The target was a putative sensory transduction regulator from Actinomycetes, possibly a single domain of it. Its site was a sheet bearing exposed aromatic and charged side chains, bordered by loops and helices. All structures and binding effects described here were predicted by computation, and none were measured.

Target sequence: MSAEAAARAAVERCLAEAGVDFESPSPGSYLVRLPGRRKLATWTWLVVGAHSVKVEAFFCRRPDENHAAFYRWLLEKNARMYGVRFALDPIGDVYLTGHIAHAAVGDDEVDRVLGAVLEYSDDYFNPALELGFGTAIRKEWAWRTSRGESTRNLEAFRHLAEPAE

Starting design, an 83-residue minibinder: DDFDDDITLRIKFEKLDDDELKITFSFENDKGMSLTLSTVMDFDEDEISSLFAFELASLIKQALKQFRQFERFNDDFDFDFFY

Predicted complex (target, then binder):
Amino acid sequence: MSAEAAARAAVERCLAEAGVDFESPSPGSYLVRLPGRRKLATWTWLVVGAHSVKVEAFFCRRPDENHAAFYRWLLEKNARMYGVRFALDPIGDVYLTGHIAHAAVGDDEVDRVLGAVLEYSDDYFNPALELGFGTAIRKEWAWRTSRGESTRNLEAFRHLAEPAE
Amino acid sequence: DDFDDDITLRIKFEKLDDDELKITFSFENDKGMSLTLSTVMDFDEDEISSLFAFELASLIKQALKQFRQFERFNDDFDFDFFY
Repeated sequence: MSAEAAARAAVERCLAEAGVDFESPSPGSYLVRLPGRRKLATWTWLVVGAHSVKVEAFFCRRPDENHAAFYRWLLEKNARMYGVRFALDPIGDVYLTGHIAHAAVGDDEVDRVLGAVLEYSDDYFNPALELGFGTAIRKEWAWRTSRGESTRNLEAFRHLAEPAE
Repeated sequence: DDFDDDITLRIKFEKLDDDELKITFSFENDKGMSLTLSTVMDFDEDEISSLFAFELASLIKQALKQFRQFERFNDDFDFDFFY
């Protein structure tokens, strides 16, 4: 059995045993739904390639503002991460990305890396939004308030809006 | 709506209980690629409002991002040239 075929089998076994929701739209590609504390689940790709299993999870779109501080913050967080790190795609969208060597796939490593992705997504999302999207958050809060709409989905950012209740 | 790069999106809603809605997104393109993914969204019947529309729009955007990533992964050049 080739290293690639063994890695594919190991990923499939890990996902099945974990009982997580996932799709496999083509051989060797797995889209895993990671529910956490965020309102939107973290969807994470595992893609078995010739040399490694690629891990890639969309984190947030390109920041609106505060770019220097935002990117510095991402780099500072990268220094303490396991298995994945923040990276930008060509249009500036932010991902958590990494690789698992085929030799490492056979044990609990897939589970450990998925856990890391979920932890970092859960822990860093709101601080990142606050840093790179503060103006948009304030505008959305003001818009909803002016229309008498609920601000429940923005509750984590109440401190950016003046006292509303 | 783009004839040169058509993507078909189907959205299915399933009420799970008083407070949750399951949403399934099914994407297809004209190159034979397809992806189905689902998630659960809070559904407050007393607050059928712009909050629901905002959350749904966000989910559609994130789901589309996944399909675009899938399309990108099937471009062998992107995988082969990042050593």

The binder laid its third strand and its helix across target L31, W43, W45 and F58. Below, residues belong to the binder unless marked as the target's. Each trial was built on and compared with the template, the best design up to that point.

## Trial 1

In F54E+A63I+Q66V, F54 had grazed target R144 and A63 target W43, while Q66 had packed on target L31 and W43 and hydrogen-bonded to W45. The modelled interface deteriorated sharply. E54 paired with target R144 but approached the like-charged E140. I63 and V66 both packed on target W43, and V66 bonded to W45 through backbone. Charge repulsion or the poor helix propensity of valine may have contributed.

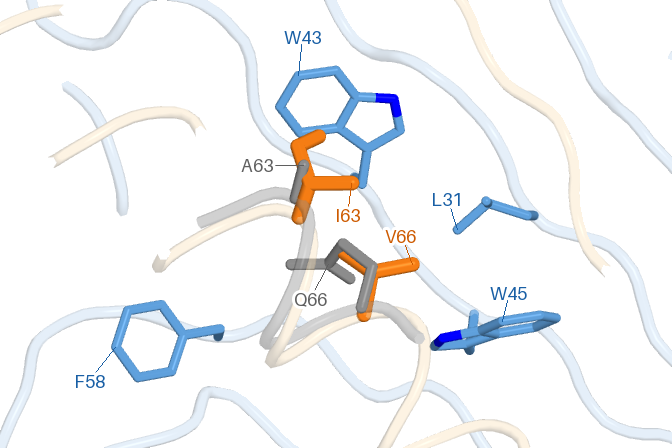
Q66V and A63I near target L31, W43, W45 and F58, with old side chains gray, new ones orange and target residues blue. Each close-up shows one of several predicted models, with close polar atoms joined by dashes; the text goes by what most predictions agree on, which may be fewer bonds.

## Trial 2

E47M+S50Q replaced a loop glutamate with no stable contact and a serine hydrogen-bonded to target E149. The pair was expected to hurt. M47 lay against target S150 and R152, and Q50 against W143. This packing perhaps failed to repay the lost hydrogen bond and the removal of an acid near an arginine.

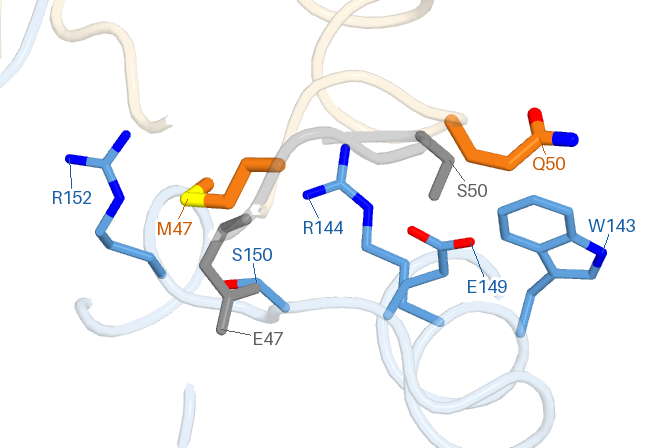
S50Q and E47M beside target W143, R144, E149, S150 and R152.

## Trial 3

D42P+S58F+Q66M altered the salt-bridge partner of target K39, a serine brushing target L40, and the glutamine over target L31, W43 and W45. The predicted effect was neutral. F58 reached target F125 and M66 added target F58, but the binder shifted, and its salt bridges to target K39 (from D42) and E56 (from R72) disappeared. Gains and losses may have cancelled.

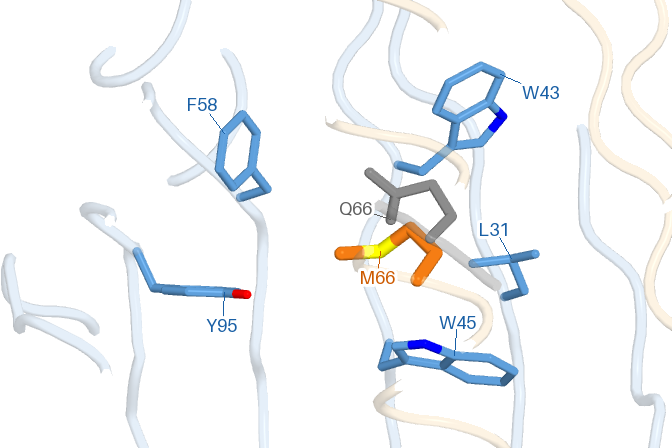
Q66M among target L31, W43, W45, F58 and Y95.

## Trial 4

Before Q69S+Y83D, Q69 had packed on target W45 and Y95 and hydrogen-bonded to E56, whereas the terminal Y83 had no lasting contact. The combination was predicted to be advantageous and became the template. S69 kept the bond to target E56 with a shorter side chain, and D83 formed a salt bridge with target K54. Either a compact polar fit or the new charge pair could have helped.

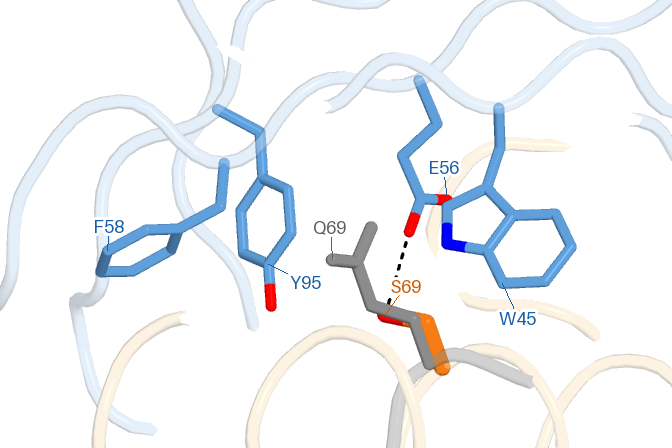
Q69S with target W45, E56, F58 and Y95.

## Trial 5

F54W+F81Y+D83S changed F54, which had skimmed target E140, R144 and N153; F81, which had rested on target P90; and D83, the partner of target K54. These changes were predicted to be tolerated, without gain. W54 packed on and hydrogen-bonded to target E140, and Y81 added target D89. S83 gave up the salt bridge, which was apparently either dispensable or compensated.

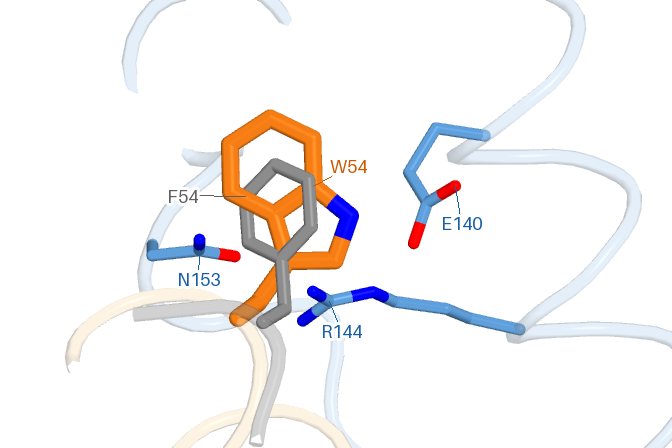
F54W near target E140, R144 and N153.

## Trial 6

Q66M+F81Y replaced the glutamine over target L31, W43 and W45 and the phenylalanine on target P90. The modelled interface fared about the same. M66 packed on target W43, A57 and F58, with a backbone hydrogen bond to W45, while Y81 had no consistent contact. Methionine seemed to suit this aromatic patch, though without a net benefit here.

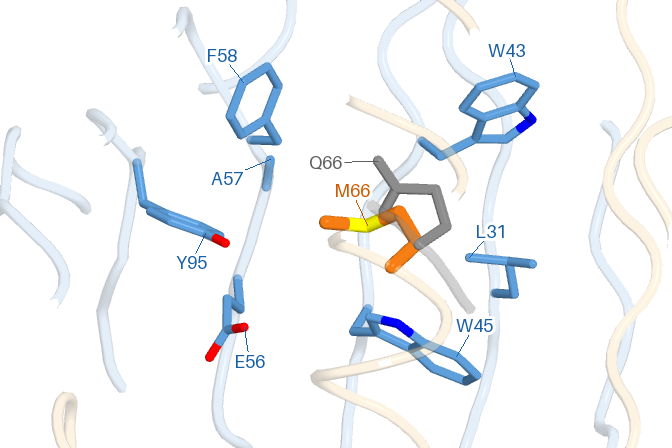
Q66M amid target L31, W43, W45, A57, F58 and Y95.

## Trial 7

In I48G+F73I, I48 had made no regular contact, while F73 had covered target W45, V47, K54 and E56. The predicted effect was strongly negative. I73 reached only target W45 and V47, the binder moved, and F82 left target A87. Isoleucine probably covered less of the sheet than a flat ring, and glycine may have loosened the loop before the helix.

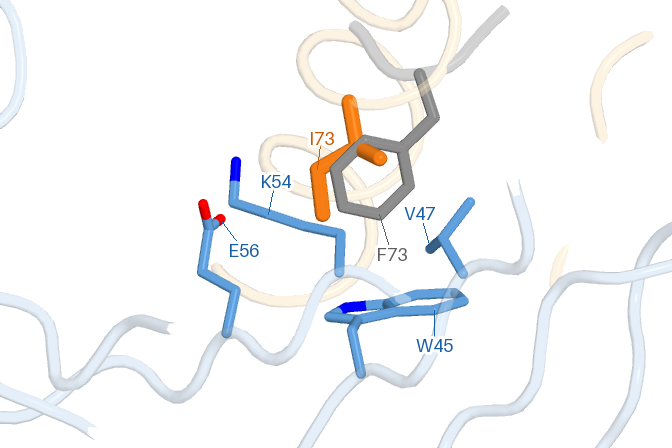
F73I over target W45, V47, K54 and E56.

## Trial 8

Q62M+K65M+R72M altered three helix residues. Q62 had packed on target W43, K65 had lain on target F58 and paired with D93, and R72 had paired with target E56, close to the like-charged K54. The set was predicted to be severely damaging. No reliable binding mode emerged, so new contacts could not be assigned. Methionine cannot form salt bridges, and leaving the target's acids unpartnered was a plausible cause.

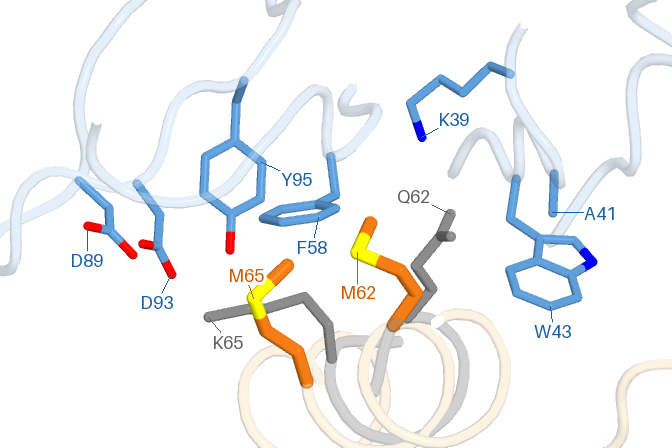
Q62M and K65M, overlaid on the template's pose, near target W43, F58, D89 and D93.

## Trial 9

L35W+Q62L+S69Y replaced a leucine nestled among target P25, L31 and W45, the glutamine on target W43, and the serine bonded to target E56. This was expected to hurt greatly. The binder could not be placed with confidence. Two large rings may have crowded target W45, or position 62 may have needed its polar amide, which trial 8 had also removed.

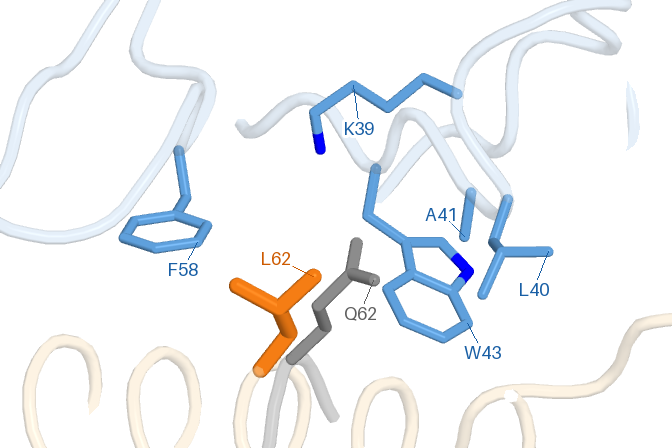
Q62L, superposed on the template's pose, beside target K39, L40, A41, W43 and F58.

## Trial 10

In S38K+K61Y+Q66M, S38 had lightly touched target R33 and W43, K61 had no settled partner, and Q66 had sat over target L31, W43 and W45. The modelled interface improved, and this design became the template.

K38 remained peripheral. Y61 packed on target F58, R61 and D93 and hydrogen-bonded to D93, while M66 covered target W43, W45, A57 and F58. The unchanged Q62 gained hydrogen bonds to the backbone of target A41 and W43. Because Q66M had appeared in two neutral trials, the tyrosine, offering both a ring and a hydroxyl, was a likely contributor, although it was never tested alone.

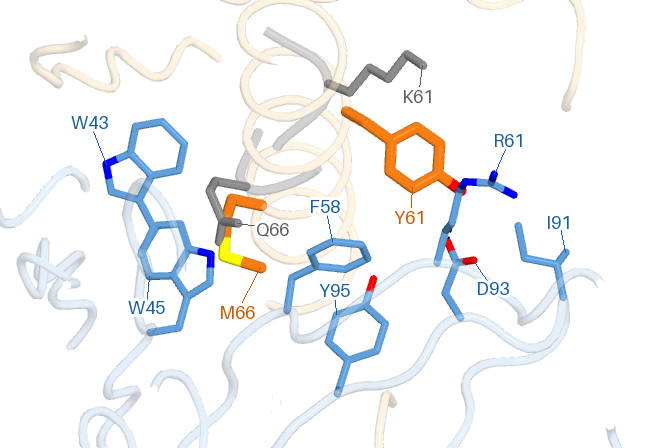
Q66M and K61Y around target W43, W45, F58, R61 and D93.

## Trial 11

L59T+A63I changed residues that had packed on target L40 and W43, respectively. The predicted effect was negative. Both new side chains met target W43, while position 59 and E55 lost target L40, and F25 lost W43. Two beta-branched residues may have strained the helix or displaced their neighbours.

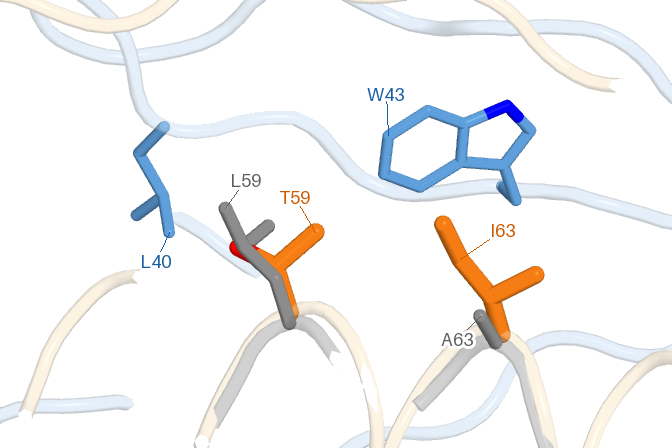
L59T and A63I next to target L40 and W43.

## Trial 12

S58Y+N74E replaced a serine without a persistent contact and an asparagine just reaching target S26. The pair was predicted to be tolerated but no better, so the template stayed. Y58 packed on target L40, F58 and F125 and hydrogen-bonded to K39 and the backbone of F59. E74 bonded to target S26. These added contacts did not explain the flat result.

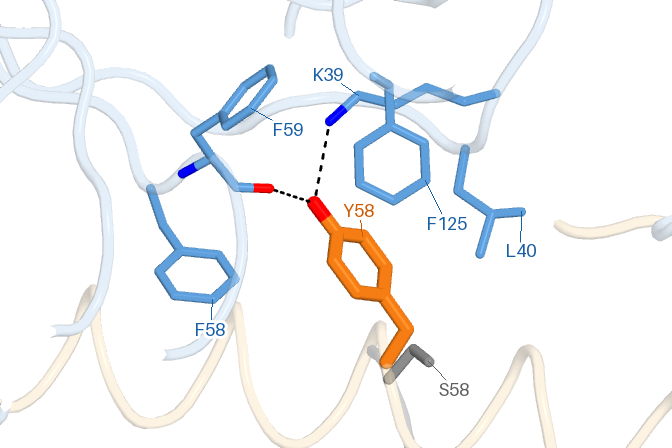
S58Y among target K39, L40, F58, F59 and F125.

## Trial 13

F25W+S69N enlarged the ring on target W43 and the side chain hydrogen-bonded to target E56. The modelled interface deteriorated markedly. W25 still met target W43, but N69 lost the bond, and F73 slipped off target K54. Both glutamine and serine had made that bond, suggesting a problem with asparagine's geometry rather than size alone. The tryptophan could also have contributed.

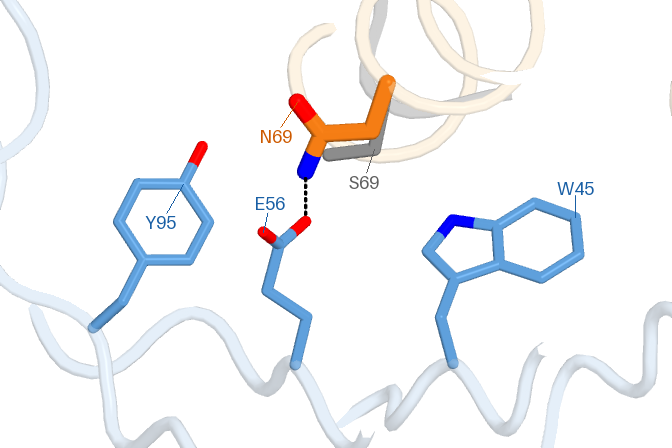
S69N beside target W45, E56 and Y95.

## Trial 14

In F70L+F73Y+F79I, F70 had covered target P25, S26 and W45, F73 had spanned target W45, V47, K54 and E56, and F79 had no steady partner. The changes were predicted to be damaging. L70 lost target S26, Y73 hydrogen-bonded to target E56 but stopped packing on it and K54, and I79 remained unengaged. Reduced coverage probably outweighed the new bond.

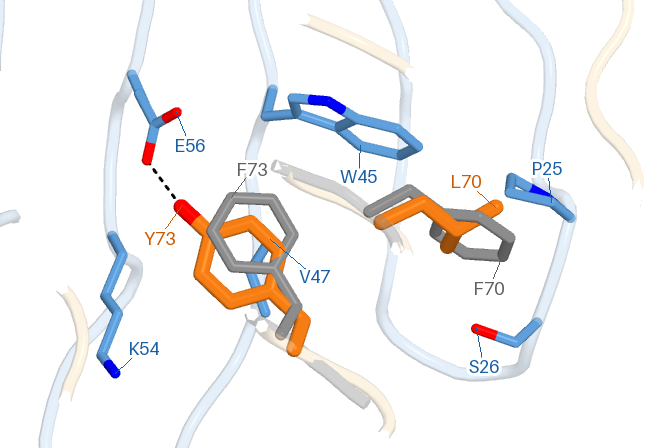
F73Y and F70L against target P25, S26, W45, V47, K54 and E56.

## Trial 15

F25V+F70L+D83R replaced the ring on target W43, the ring on target P25, S26 and W45, and an aspartate by then only grazing target K54. This combination was expected to hurt. V25 and R83 made no stable contacts, L70 retained only target W45, and L59 and A63 lost their packing. The smaller side chains likely left the target's hydrophobic surface less well covered.

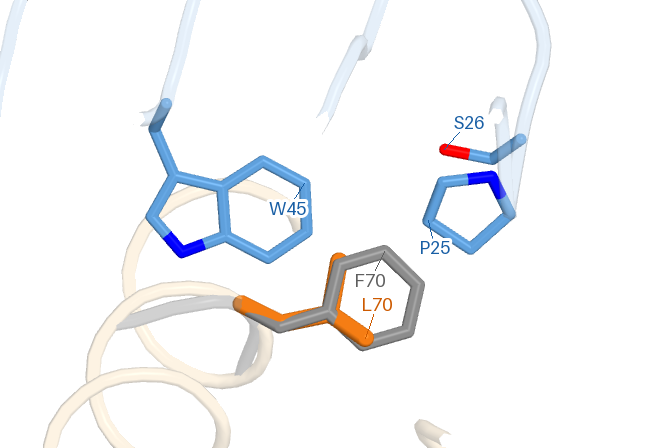
F70L near target P25, S26 and W45.

## The best design and the target's preferences

The best design came from trial 10 and carried S38K+K61Y+Q66M+Q69S+Y83D. It was predicted to bind better than the start, with a confidently modelled interface.

Final sequence: DDFDDDITLRIKFEKLDDDELKITFSFENDKGMSLTLKTVMDFDEDEISSLFAFELASLIYQALKMFRSFERFNDDFDFDFFD

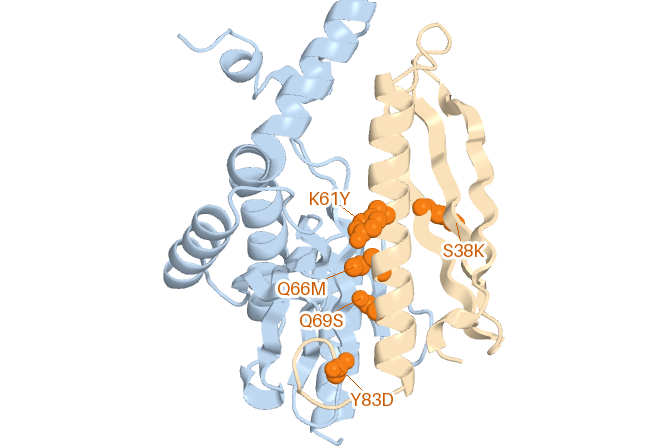
The final complex, with the target pale blue, the binder pale orange and side chains that differ from the start as orange spheres.

Since every trial combined changes, preferences at single positions remained inferences. The predictions favored hydrophobic coverage of target L31, W43, W45 and F58, supplied by leucines at 35 and 37, methionine at 66, and phenylalanines at 25, 70 and 73. They also favored polar partners around that core: Y61 and K65 for target D93, S69 and R72 for target E56, and Q62 for the backbone of target A41 and W43. At the edges, they favored keeping S50 for target E149, E47 for target R152, and L59 on target L40.

The predictions disfavored combinations that stripped polarity from 62, 65 and 72, replaced the phenylalanines at 25, 70 or 73, put asparagine or tyrosine at 69, or placed beta-branched residues at 59, 63 or 66. Extra peripheral contacts from aromatic residues at 54 or 58 came with no predicted gain.